# Minibinder substitutions against a Nostocales Orf172 domain protein

The target was a bacteriophage T5 Orf172 DNA-binding domain-containing protein from Nostocales.

Target sequence: MSQFVYIVRSGETNRYKIGMTKNIYQRFKKLQGTDAPYYINSIHHIKVINSRVIEKYLHNKYKSYQVKGEWFELNENLVKSVVKDMDFQGILQLAAELSIEELLELQMELIKLCHSKIAQTSEIHC

Starting binder: SIREVLKRIADFLRKANAGDAVILLEVMLDAYEKKGVSPAEVRIFVASFIFLLNANNGVFDDDDDDDDDDDDDDDD

Predicted complex (target, then binder):
């Protein structure tokens, strides 16, 4: 039922795996025990609605950095870019599943948050 | 699930620069447009989103005396 997209690092290298799983903690445990000669460091993971769509998007977008299979050679800025893309795509999927009533409710909650910020500003005394 | 969307938006905005926030806004507008939300409701969402973004980043208060608050530890 749950779906996840993740990025992990191989040891101290610039090699990163971008993958998907239905059980994130079991996946990390398996990666630690079976993969490359280096330990695996978890960089980021998100719960999403359709992990295959997001994994495919990420693999296509970053394919020029792909070295073998699902492994990519990424510098720090590119890793930050991947993490940001994961977050955007996850939000897009969640928002696309909202009904029109839920989107209007989201708007109401956002307005309430704005009113709370206005009230805090008035109490802080300018 | 709506609270989850709001939470993810708020978390993202706390860490976002202006370019990232614009991209997130475009994602949300696409969702609203695909569901057929009226242009009037979309404009309210945009205004609320931008207000919240500026409030979180403190853009209104860039002339704030935040860097002038050193007087409380050095007035002696």
């Amino acid at each position: 039922m749950s779906q996840f997209v993740y990025i992990v690092r191989s040891g101290e290298t610039n090699r990163y795996k971008i993958g998907m799983t239905k059980n994130i903690y079991q996946r990390f445990k398996k990666l630690q025990g079976t993969d490359a000669p280096y330990y695996i460091n978890s960089i980021h993971h998100i719960k999403v609605i359709n992990s295959r769509v997001i994994e495919k998007y990420l693999h296509n977008k970053y394919k020029s950095y792909q070295v073998k299979g699902e492994w990519f050679e990424l510098n720090e800025n590119l890793v930050k870019s991947v993490v940001k893309d994961m977050d955007f795509q996850g939000i897009l999927q969640l928002a696309a599943e909202l009904s029109i009533e839920e989107l209007l409710e989201l708007q109401m909650e956002l307005i309430k948050l704005c009113h709370s910020k206005i009230a805090q500003t008035s109490e802080i005394h300018c | 699930s709506i609270r989850e969307v709001l939470k993810r938006i708020a978390d993202f905005l706390r860490k976002a620069n202006a370019g990232d926030a614009v991209i997130l806004l475009e994602v949300m507008l696409d969702a609203y447009e695909k569901k057929g939300v009226s242009p009037a409701e979309v404009r309210i969402f945009v205004a609320s989103f931008i207000f919240l973004l500026n409030a979180n980043n403190g853009v209104f208060d860039d002339d704030d005396d935040d860097d002038d608050d050193d007087d409380d530890d050095d007035d002696d």

All structures and binding effects described here were predicted by computation, and none was measured.

## Binder helix 2 and its neighbours

Arg14Asp/Lys35Asn came out behind the parent (the best design so far, here the starting binder) in the prediction. Binder Arg14 had no steady contact, but Lys35 had hydrogen-bonded to the backbone of target Ala96 and Leu98 and rested against Leu103. The shorter Asn may have fallen short of that backbone, though the mutant had no reliable pose to check.

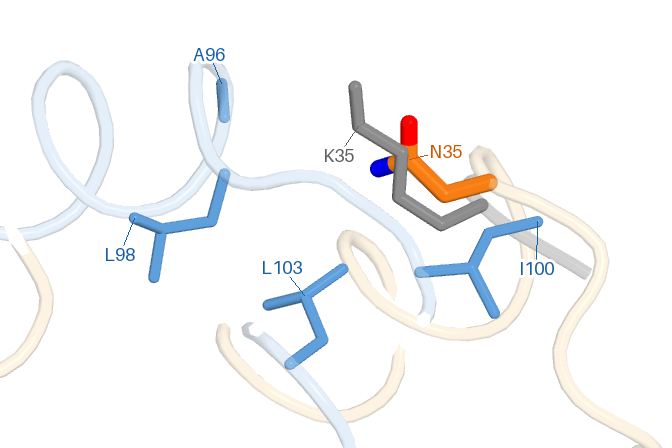
Lys35Asn near target Ala96, Leu98, Ile100 and Leu103, with the old side chain gray, the new one orange and target residues blue. Only one of the repeated predictions is pictured each time, with dashes for its possible hydrogen bonds; the text goes by what most predictions agree on, which may be fewer bonds.

Predicted affinity decreased with Val5Ile/Lys35Ile, and the model could not place the binder confidently. Binder Val5 had sat against target Leu94, Leu98 and Leu106. Ile kept that position hydrophobic, but at 35 it offered no side-chain hydrogen bond donor. Either substitution could have been responsible.

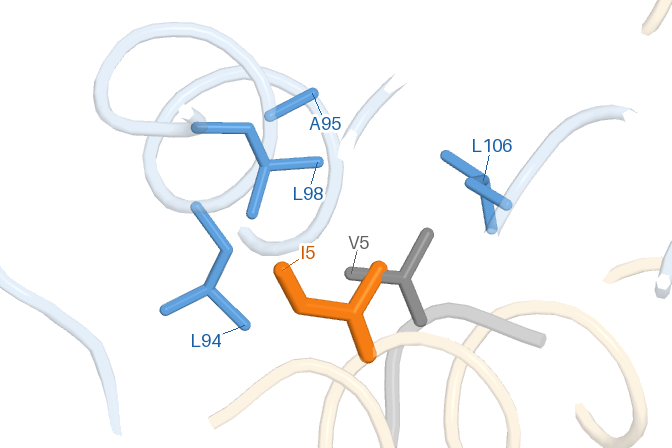
Val5Ile beside target Leu94, Ala95, Leu98 and Leu106.

Ser48Gly alone was less likely to bind, by the model. Ser48, in binder helix 3, had touched target Leu110, and the mutant's placement was uncertain. Glycine removes the side chain and tends to destabilize helices, and either effect could explain the loss.

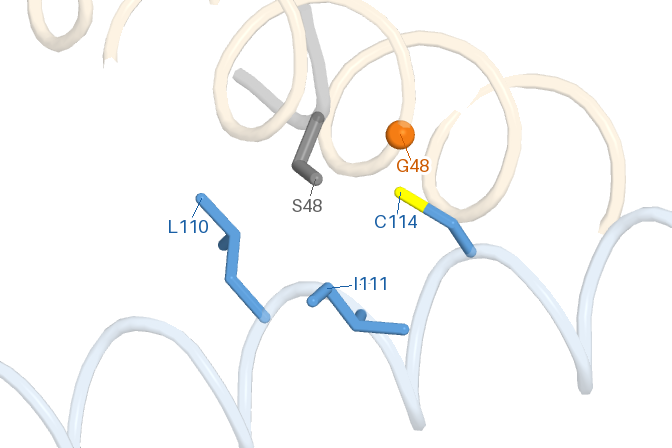
Ser48Gly with target Leu110, Ile111 and Cys114.

Ser1Tyr/Ile23Met/Lys35His/Phe51Leu was inferior by the score. In the parent, Ser1 only grazed target Glu102, Ile23 met Phe88, and Phe51 covered Cys114 and Ile118. The mutant changed all of these along with the Lys35 backbone anchor and gave no dependable pose, so the cause remained open.

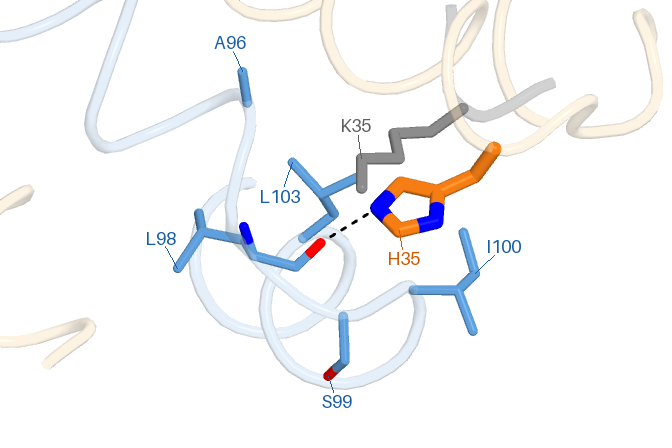
Lys35His near target Ala96, Leu98, Ser99, Ile100 and Leu103.

With Lys35Phe by itself, predicted affinity also decreased, and the docking was again uncertain. A phenyl ring cannot replace the lysine's hydrogen bonds to target Ala96 and Leu98, which suggested that the starting binder relied on them.

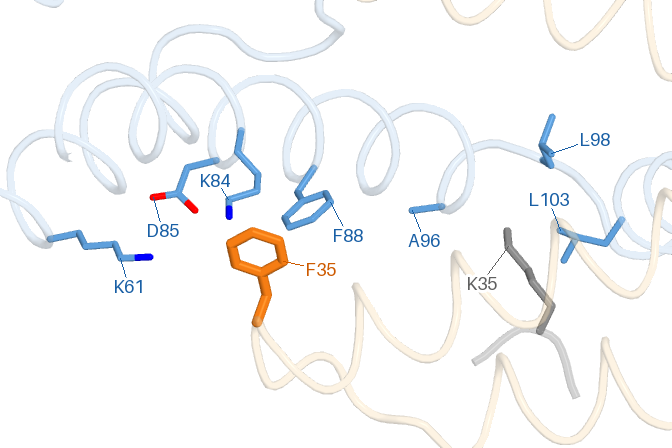
Lys35Phe shown with target residues including Ala96, Leu98 and Leu103.

Arg8Glu/Asp30Asn fell behind in the prediction. Binder Arg8 had hydrogen-bonded to the backbone of target Lys47 and lain along Ile91 and Leu94, whereas Asp30 had no lasting contact. No convincing complex emerged, but Glu cannot donate that bond, making it the likelier culprit.

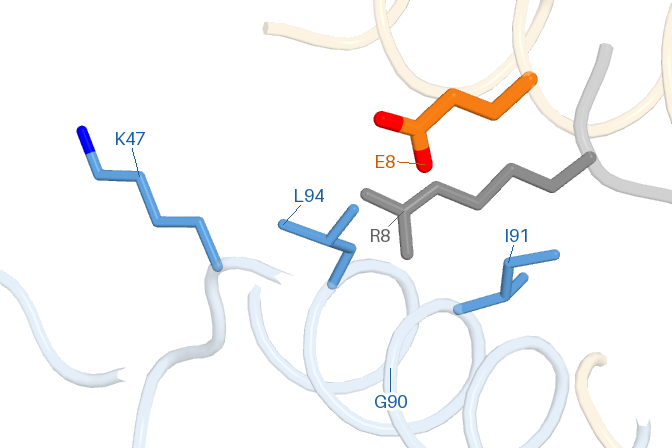
Arg8Glu beside target Lys47, Gly90, Ile91 and Leu94.

## Binder helices 1 and 3 along the target's last helix

Val59Leu left predicted affinity essentially unchanged. Neither side chain at this binder loop position engaged the target steadily. Elsewhere, binder Asp20 stopped packing against target Lys84, at no evident cost.

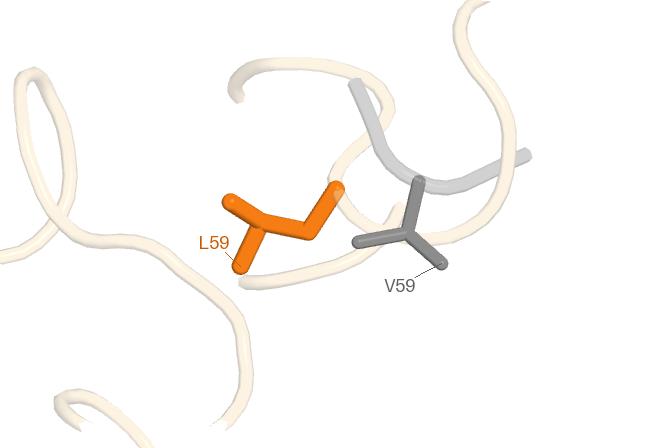
Val59Leu, with no target residue close enough to draw.

Val5Ala/Tyr32Met/Ile44Ala/Ser48Thr finished level with the parent by the score. The binder shifted. Ala5 retained only target Leu94, and Met32 still touched Leu103 but lost the tyrosine's bond to its backbone. Ala44 gave up packing on target Gln107 and Ile111, while Thr48 left Leu110 to take up both. Thr48 and the backbone of Ala44 also hydrogen-bonded to Gln107, so gains may have offset losses.

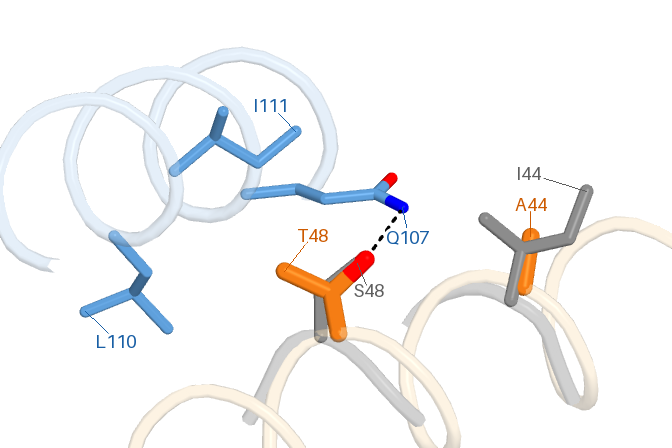
Ser48Thr and Ile44Ala near target Gln107, Leu110 and Ile111.

The model rated Leu6Val/Arg8Tyr/Phe12Leu/Asp20Ala less likely to bind and found no trustworthy pose. Binder Leu6 had contacted target Leu106, Glu109 and Leu110, and Phe12 had met Asp87 and Phe88. Both became smaller, while the Arg8 anchor and the Asp20 salt bridge to target Lys84 were replaced too. No single substitution could be blamed.

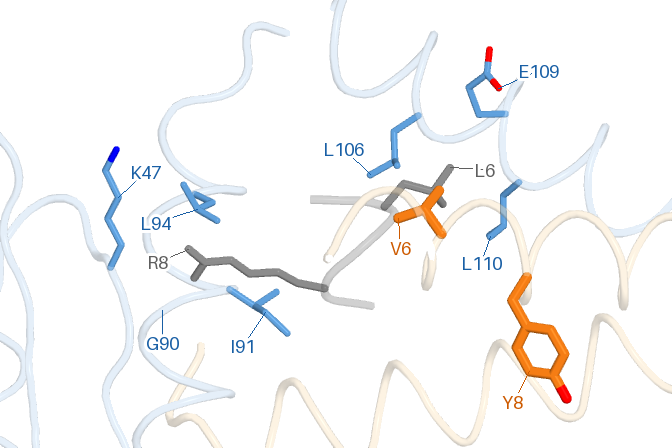
Arg8Tyr and Leu6Val with target Lys47, Ile91, Leu94, Leu106, Glu109 and Leu110.

Leu29Val/Glu41Gln made no real difference to predicted affinity, so the starting binder remained the parent. Binder position 29 stayed out of steady contact. Gln41 kept the glutamate's contact with target Leu104 and its hydrogen bond to Gln107, adding another through its backbone. The negative charge was apparently dispensable.

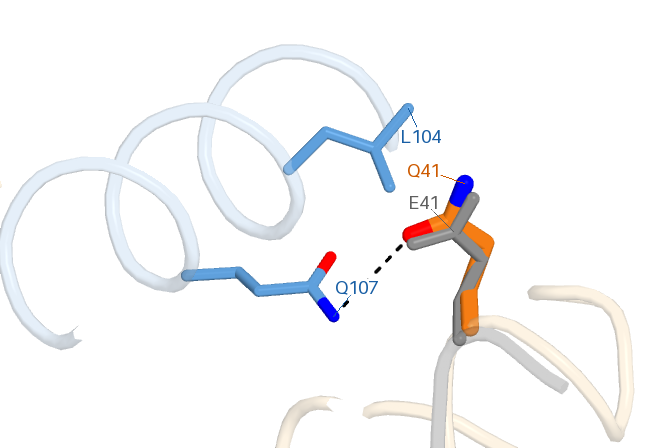
Glu41Gln beside target Leu104 and Gln107.

Leu6Pro/Ala55Leu came out far ahead in the prediction and became the parent. The binder settled differently, with Pro6 against target Glu102, Glu105 and Leu106, no longer reaching Glu109 or Leu110. Binder Arg3 gained a salt bridge to Glu105, and Ile9 reached target Ala95. In helix 3, Leu55 kept the alanine's contact with target Lys117 and added Cys114. Proline is often tolerated near the start of a helix and may have helped reseat this one, but the two substitutions were not tested separately.

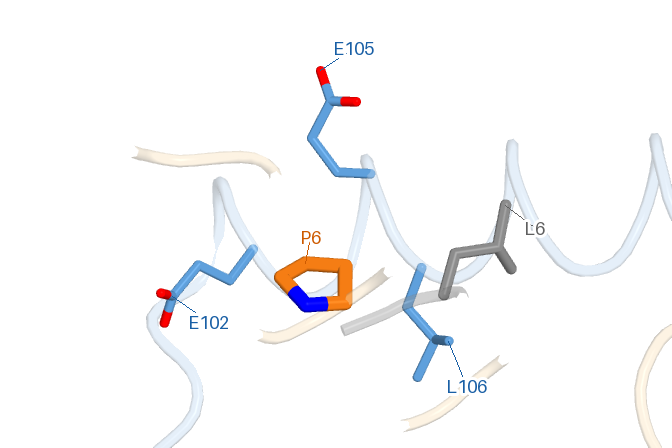
Leu6Pro against target Glu102, Glu105 and Leu106.

Arg3Asn/Leu55His was inferior to this new parent by the score. Binder Asn3 still touched target Glu105 but could not form the salt bridge. His55 lost target Cys114 and only brushed Lys117. The missing charge pair and the poorer hydrophobic cover were both plausible causes.

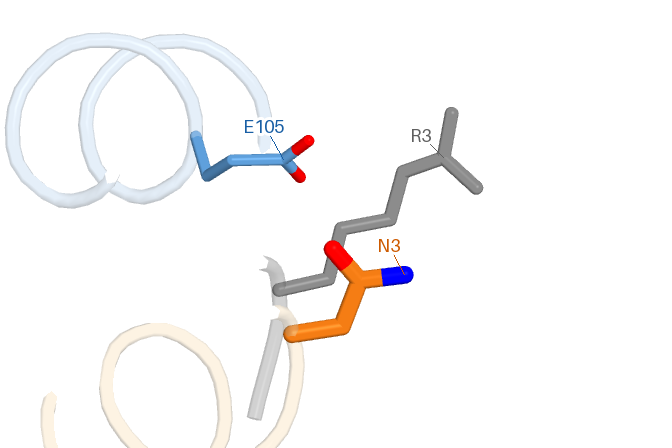
Arg3Asn next to target Glu105.

## The target surface from Phe88 to Lys117

Predicted affinity increased with Phe12Tyr/Lys34Arg, and both substitutions were carried forward. Binder Tyr12 lay against target Phe88 and Ile91 just as Phe had. Lys34 had lacked a steady partner, whereas Arg34 hydrogen-bonded to the backbone of target Ala96. That bond was the more visible gain, though its contribution was not isolated.

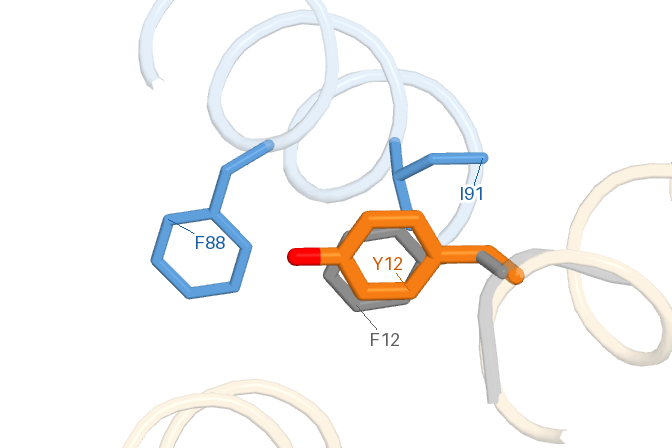
Phe12Tyr against target Phe88 and Ile91.

Ile44Ser was more likely to bind, by the model, and became the next parent. By this stage binder Ile44 hardly reached target Gln107, but Ser hydrogen-bonded to it. A small hydroxyl seemed to suit that amide better than a loosely placed hydrocarbon. Elsewhere, binder Met28 gained target Leu98 and Leu106, while Tyr32 lost its bond to the Leu103 backbone.

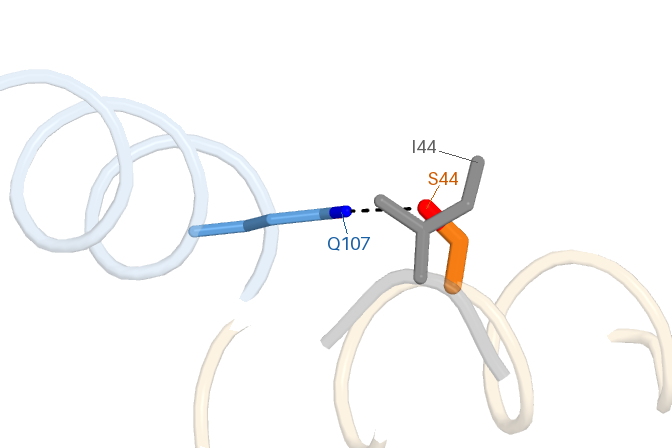
Ile44Ser beside target Gln107.

Ala10Val/Arg14Asp/Met28Leu/Lys35Asn proved superior by the score and was kept. Binder Val10 packed against target Glu109, Leu110 and Leu113, a surface Ala had only skimmed. Asp14 stayed on Leu113 and replaced a backbone hydrogen bond to target Lys117 with a salt bridge. Leu28 held target Ala95 and Leu106 but released Leu98, and Asn35 added Leu103 to the lysine's contact with Ile100.

Arg14Asp/Lys35Asn had lost ground in the starting binder. In this parent, however, position 14 already lay near target Lys117 and Lys35 no longer made its backbone bonds. The altered context, or the accompanying substitutions, may explain the reversal.

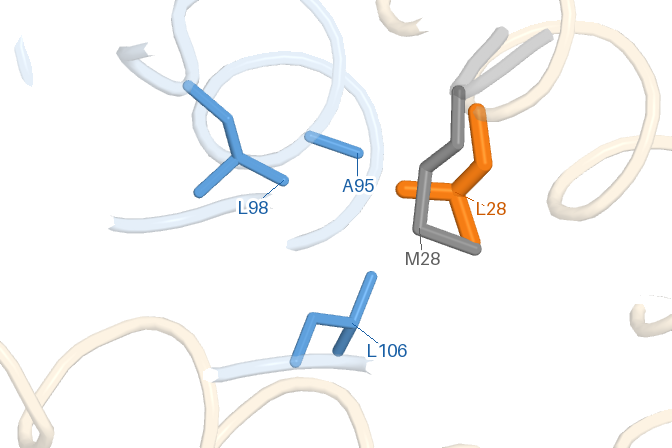
Met28Leu with target Ala95, Leu98 and Leu106.

Ser48Thr/Phe49Tyr/Leu52Val/Asn56Leu roughly tied with the parent in the prediction and was not kept. Binder Thr48 stayed on target Leu110, and Tyr49 made firmer contact there than Phe had. Val52 kept Leu110 and Leu113 but traded target Lys117 for Cys114. Leu56 packed against Lys117 where Asn had hydrogen-bonded. These looked like even exchanges.

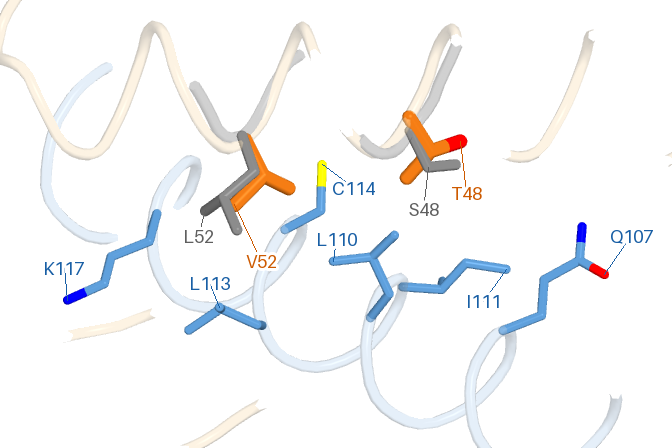
Leu52Val and Ser48Thr along target Gln107, Leu110, Ile111, Leu113, Cys114 and Lys117.

Arg3Leu/Tyr12Phe/Tyr32Leu/Phe51Ala was about as likely to bind as the parent, by the model. Binder Leu3 lost the salt bridge to target Glu105, but also removed a positive charge near Lys112. Phe12 let go of target Asp87, Leu32 lacked the bond to the Leu103 backbone that Tyr32 had regained, and Ala51 lost Ile118 and scarcely reached Cys114. New bonds from binder Asn35 to the backbone of target Leu98 and Ile100 may have compensated, though the contacts did not fully explain the tie.

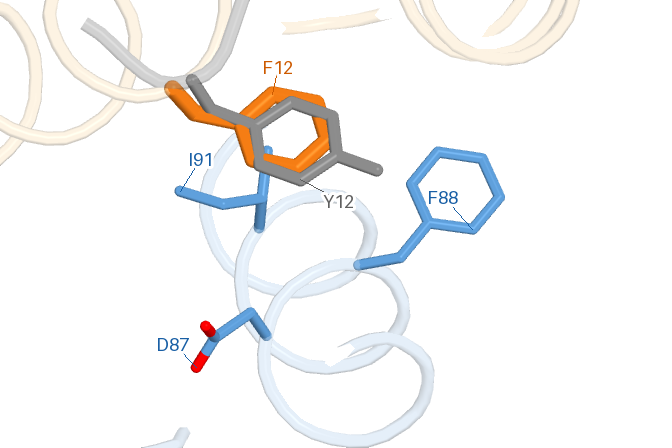
Tyr12Phe near target Asp87, Phe88 and Ile91.

For Ser48Met, predicted affinity held about steady and the parent stood. The longer side chain reached target Cys114 as well as Leu110, but binder Ser44 lost its hydrogen bond to target Gln107, perhaps cancelling the benefit.

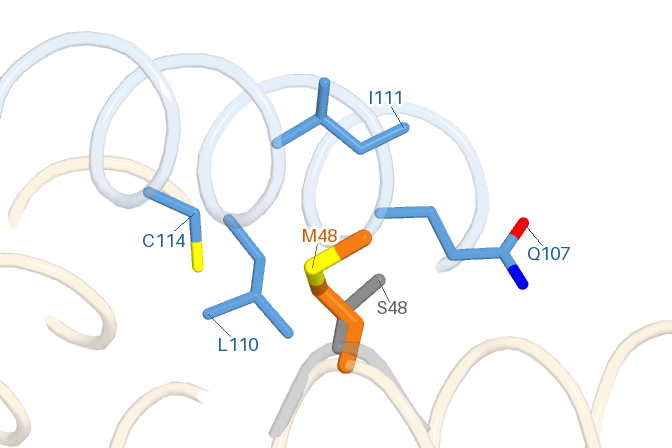
Ser48Met among target Gln107, Leu110, Ile111 and Cys114.

Tyr12Glu/Val27Ala/Ser48Arg/Phe49Leu came out behind in the prediction. Binder Glu12 still touched target Phe88 and Ile91 but lost Asp87, and Ala27 gave up the valine's close fit against Ala95 and Ala96. Arg48 lay on target Leu110 and Ile111, while position 49 remained marginal. Binder Arg8 also lost its bond to the target Lys47 backbone. Charges on hydrophobic surfaces and thinner packing may both have hurt.

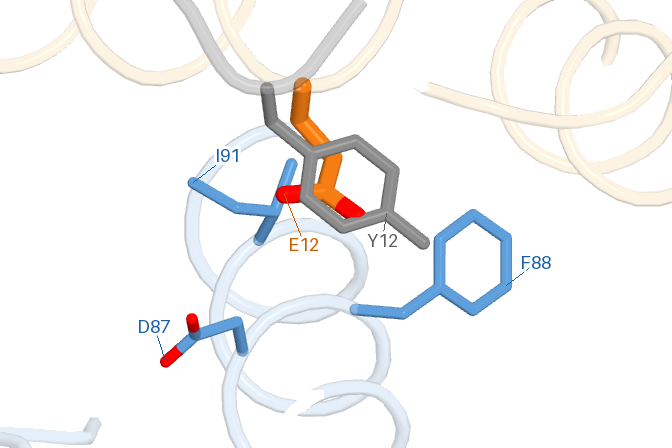
Tyr12Glu beside target Asp87, Phe88 and Ile91.

## The whole interface

The best design carried Leu6Pro/Ala10Val/Phe12Tyr/Arg14Asp/Met28Leu/Lys34Arg/Lys35Asn/Ile44Ser/Ala55Leu. It was far superior to the starting binder by the score, with a confidently modelled interface.

Final binder: SIREVPKRIVDYLDKANAGDAVILLEVLLDAYERNGVSPAEVRSFVASFIFLLNLNNGVFDDDDDDDDDDDDDDDD

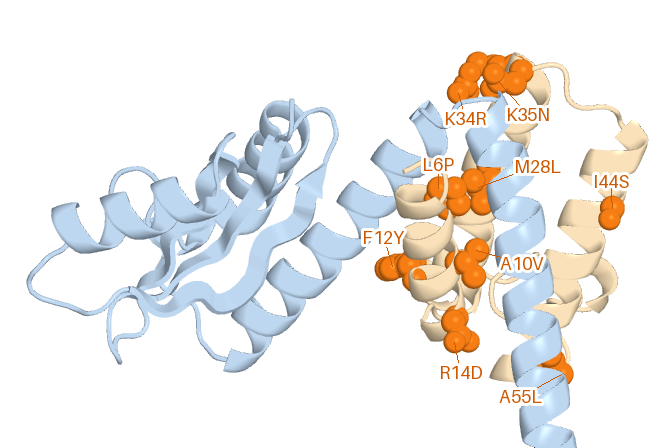
The final complex, with the target pale blue, the binder pale orange and side chains that differ from the start as orange spheres.

The predictions favored hydrophobic cover along the target's helices. Binder Ile9, Ile23, Leu24, Val27, Leu28 and an aromatic residue at 12 covered the stretch from target Phe88 to Leu106. Binder Val10, Phe45 and Leu52 met target Leu110 and its neighbours. The largest gain came with Pro6 and Leu55 together.

Around that core, the favored design paired binder Asp14 with target Lys117, Asp20 with Lys84, and Ser44 with Gln107. Binder Arg8 and Arg34 donated hydrogen bonds to the backbone of target Lys47 and Ala96. The Arg3 salt bridge to target Glu105 appeared replaceable in at least one combination.

The predictions argued against Gly at binder position 48, where Ser, Thr and Met were acceptable, and against Phe at 35 in the starting pose. Less certainly, since these came in combinations, they disfavored replacing Arg8, shrinking Val27, putting His at 55 or placing charged side chains on the hydrophobic patches.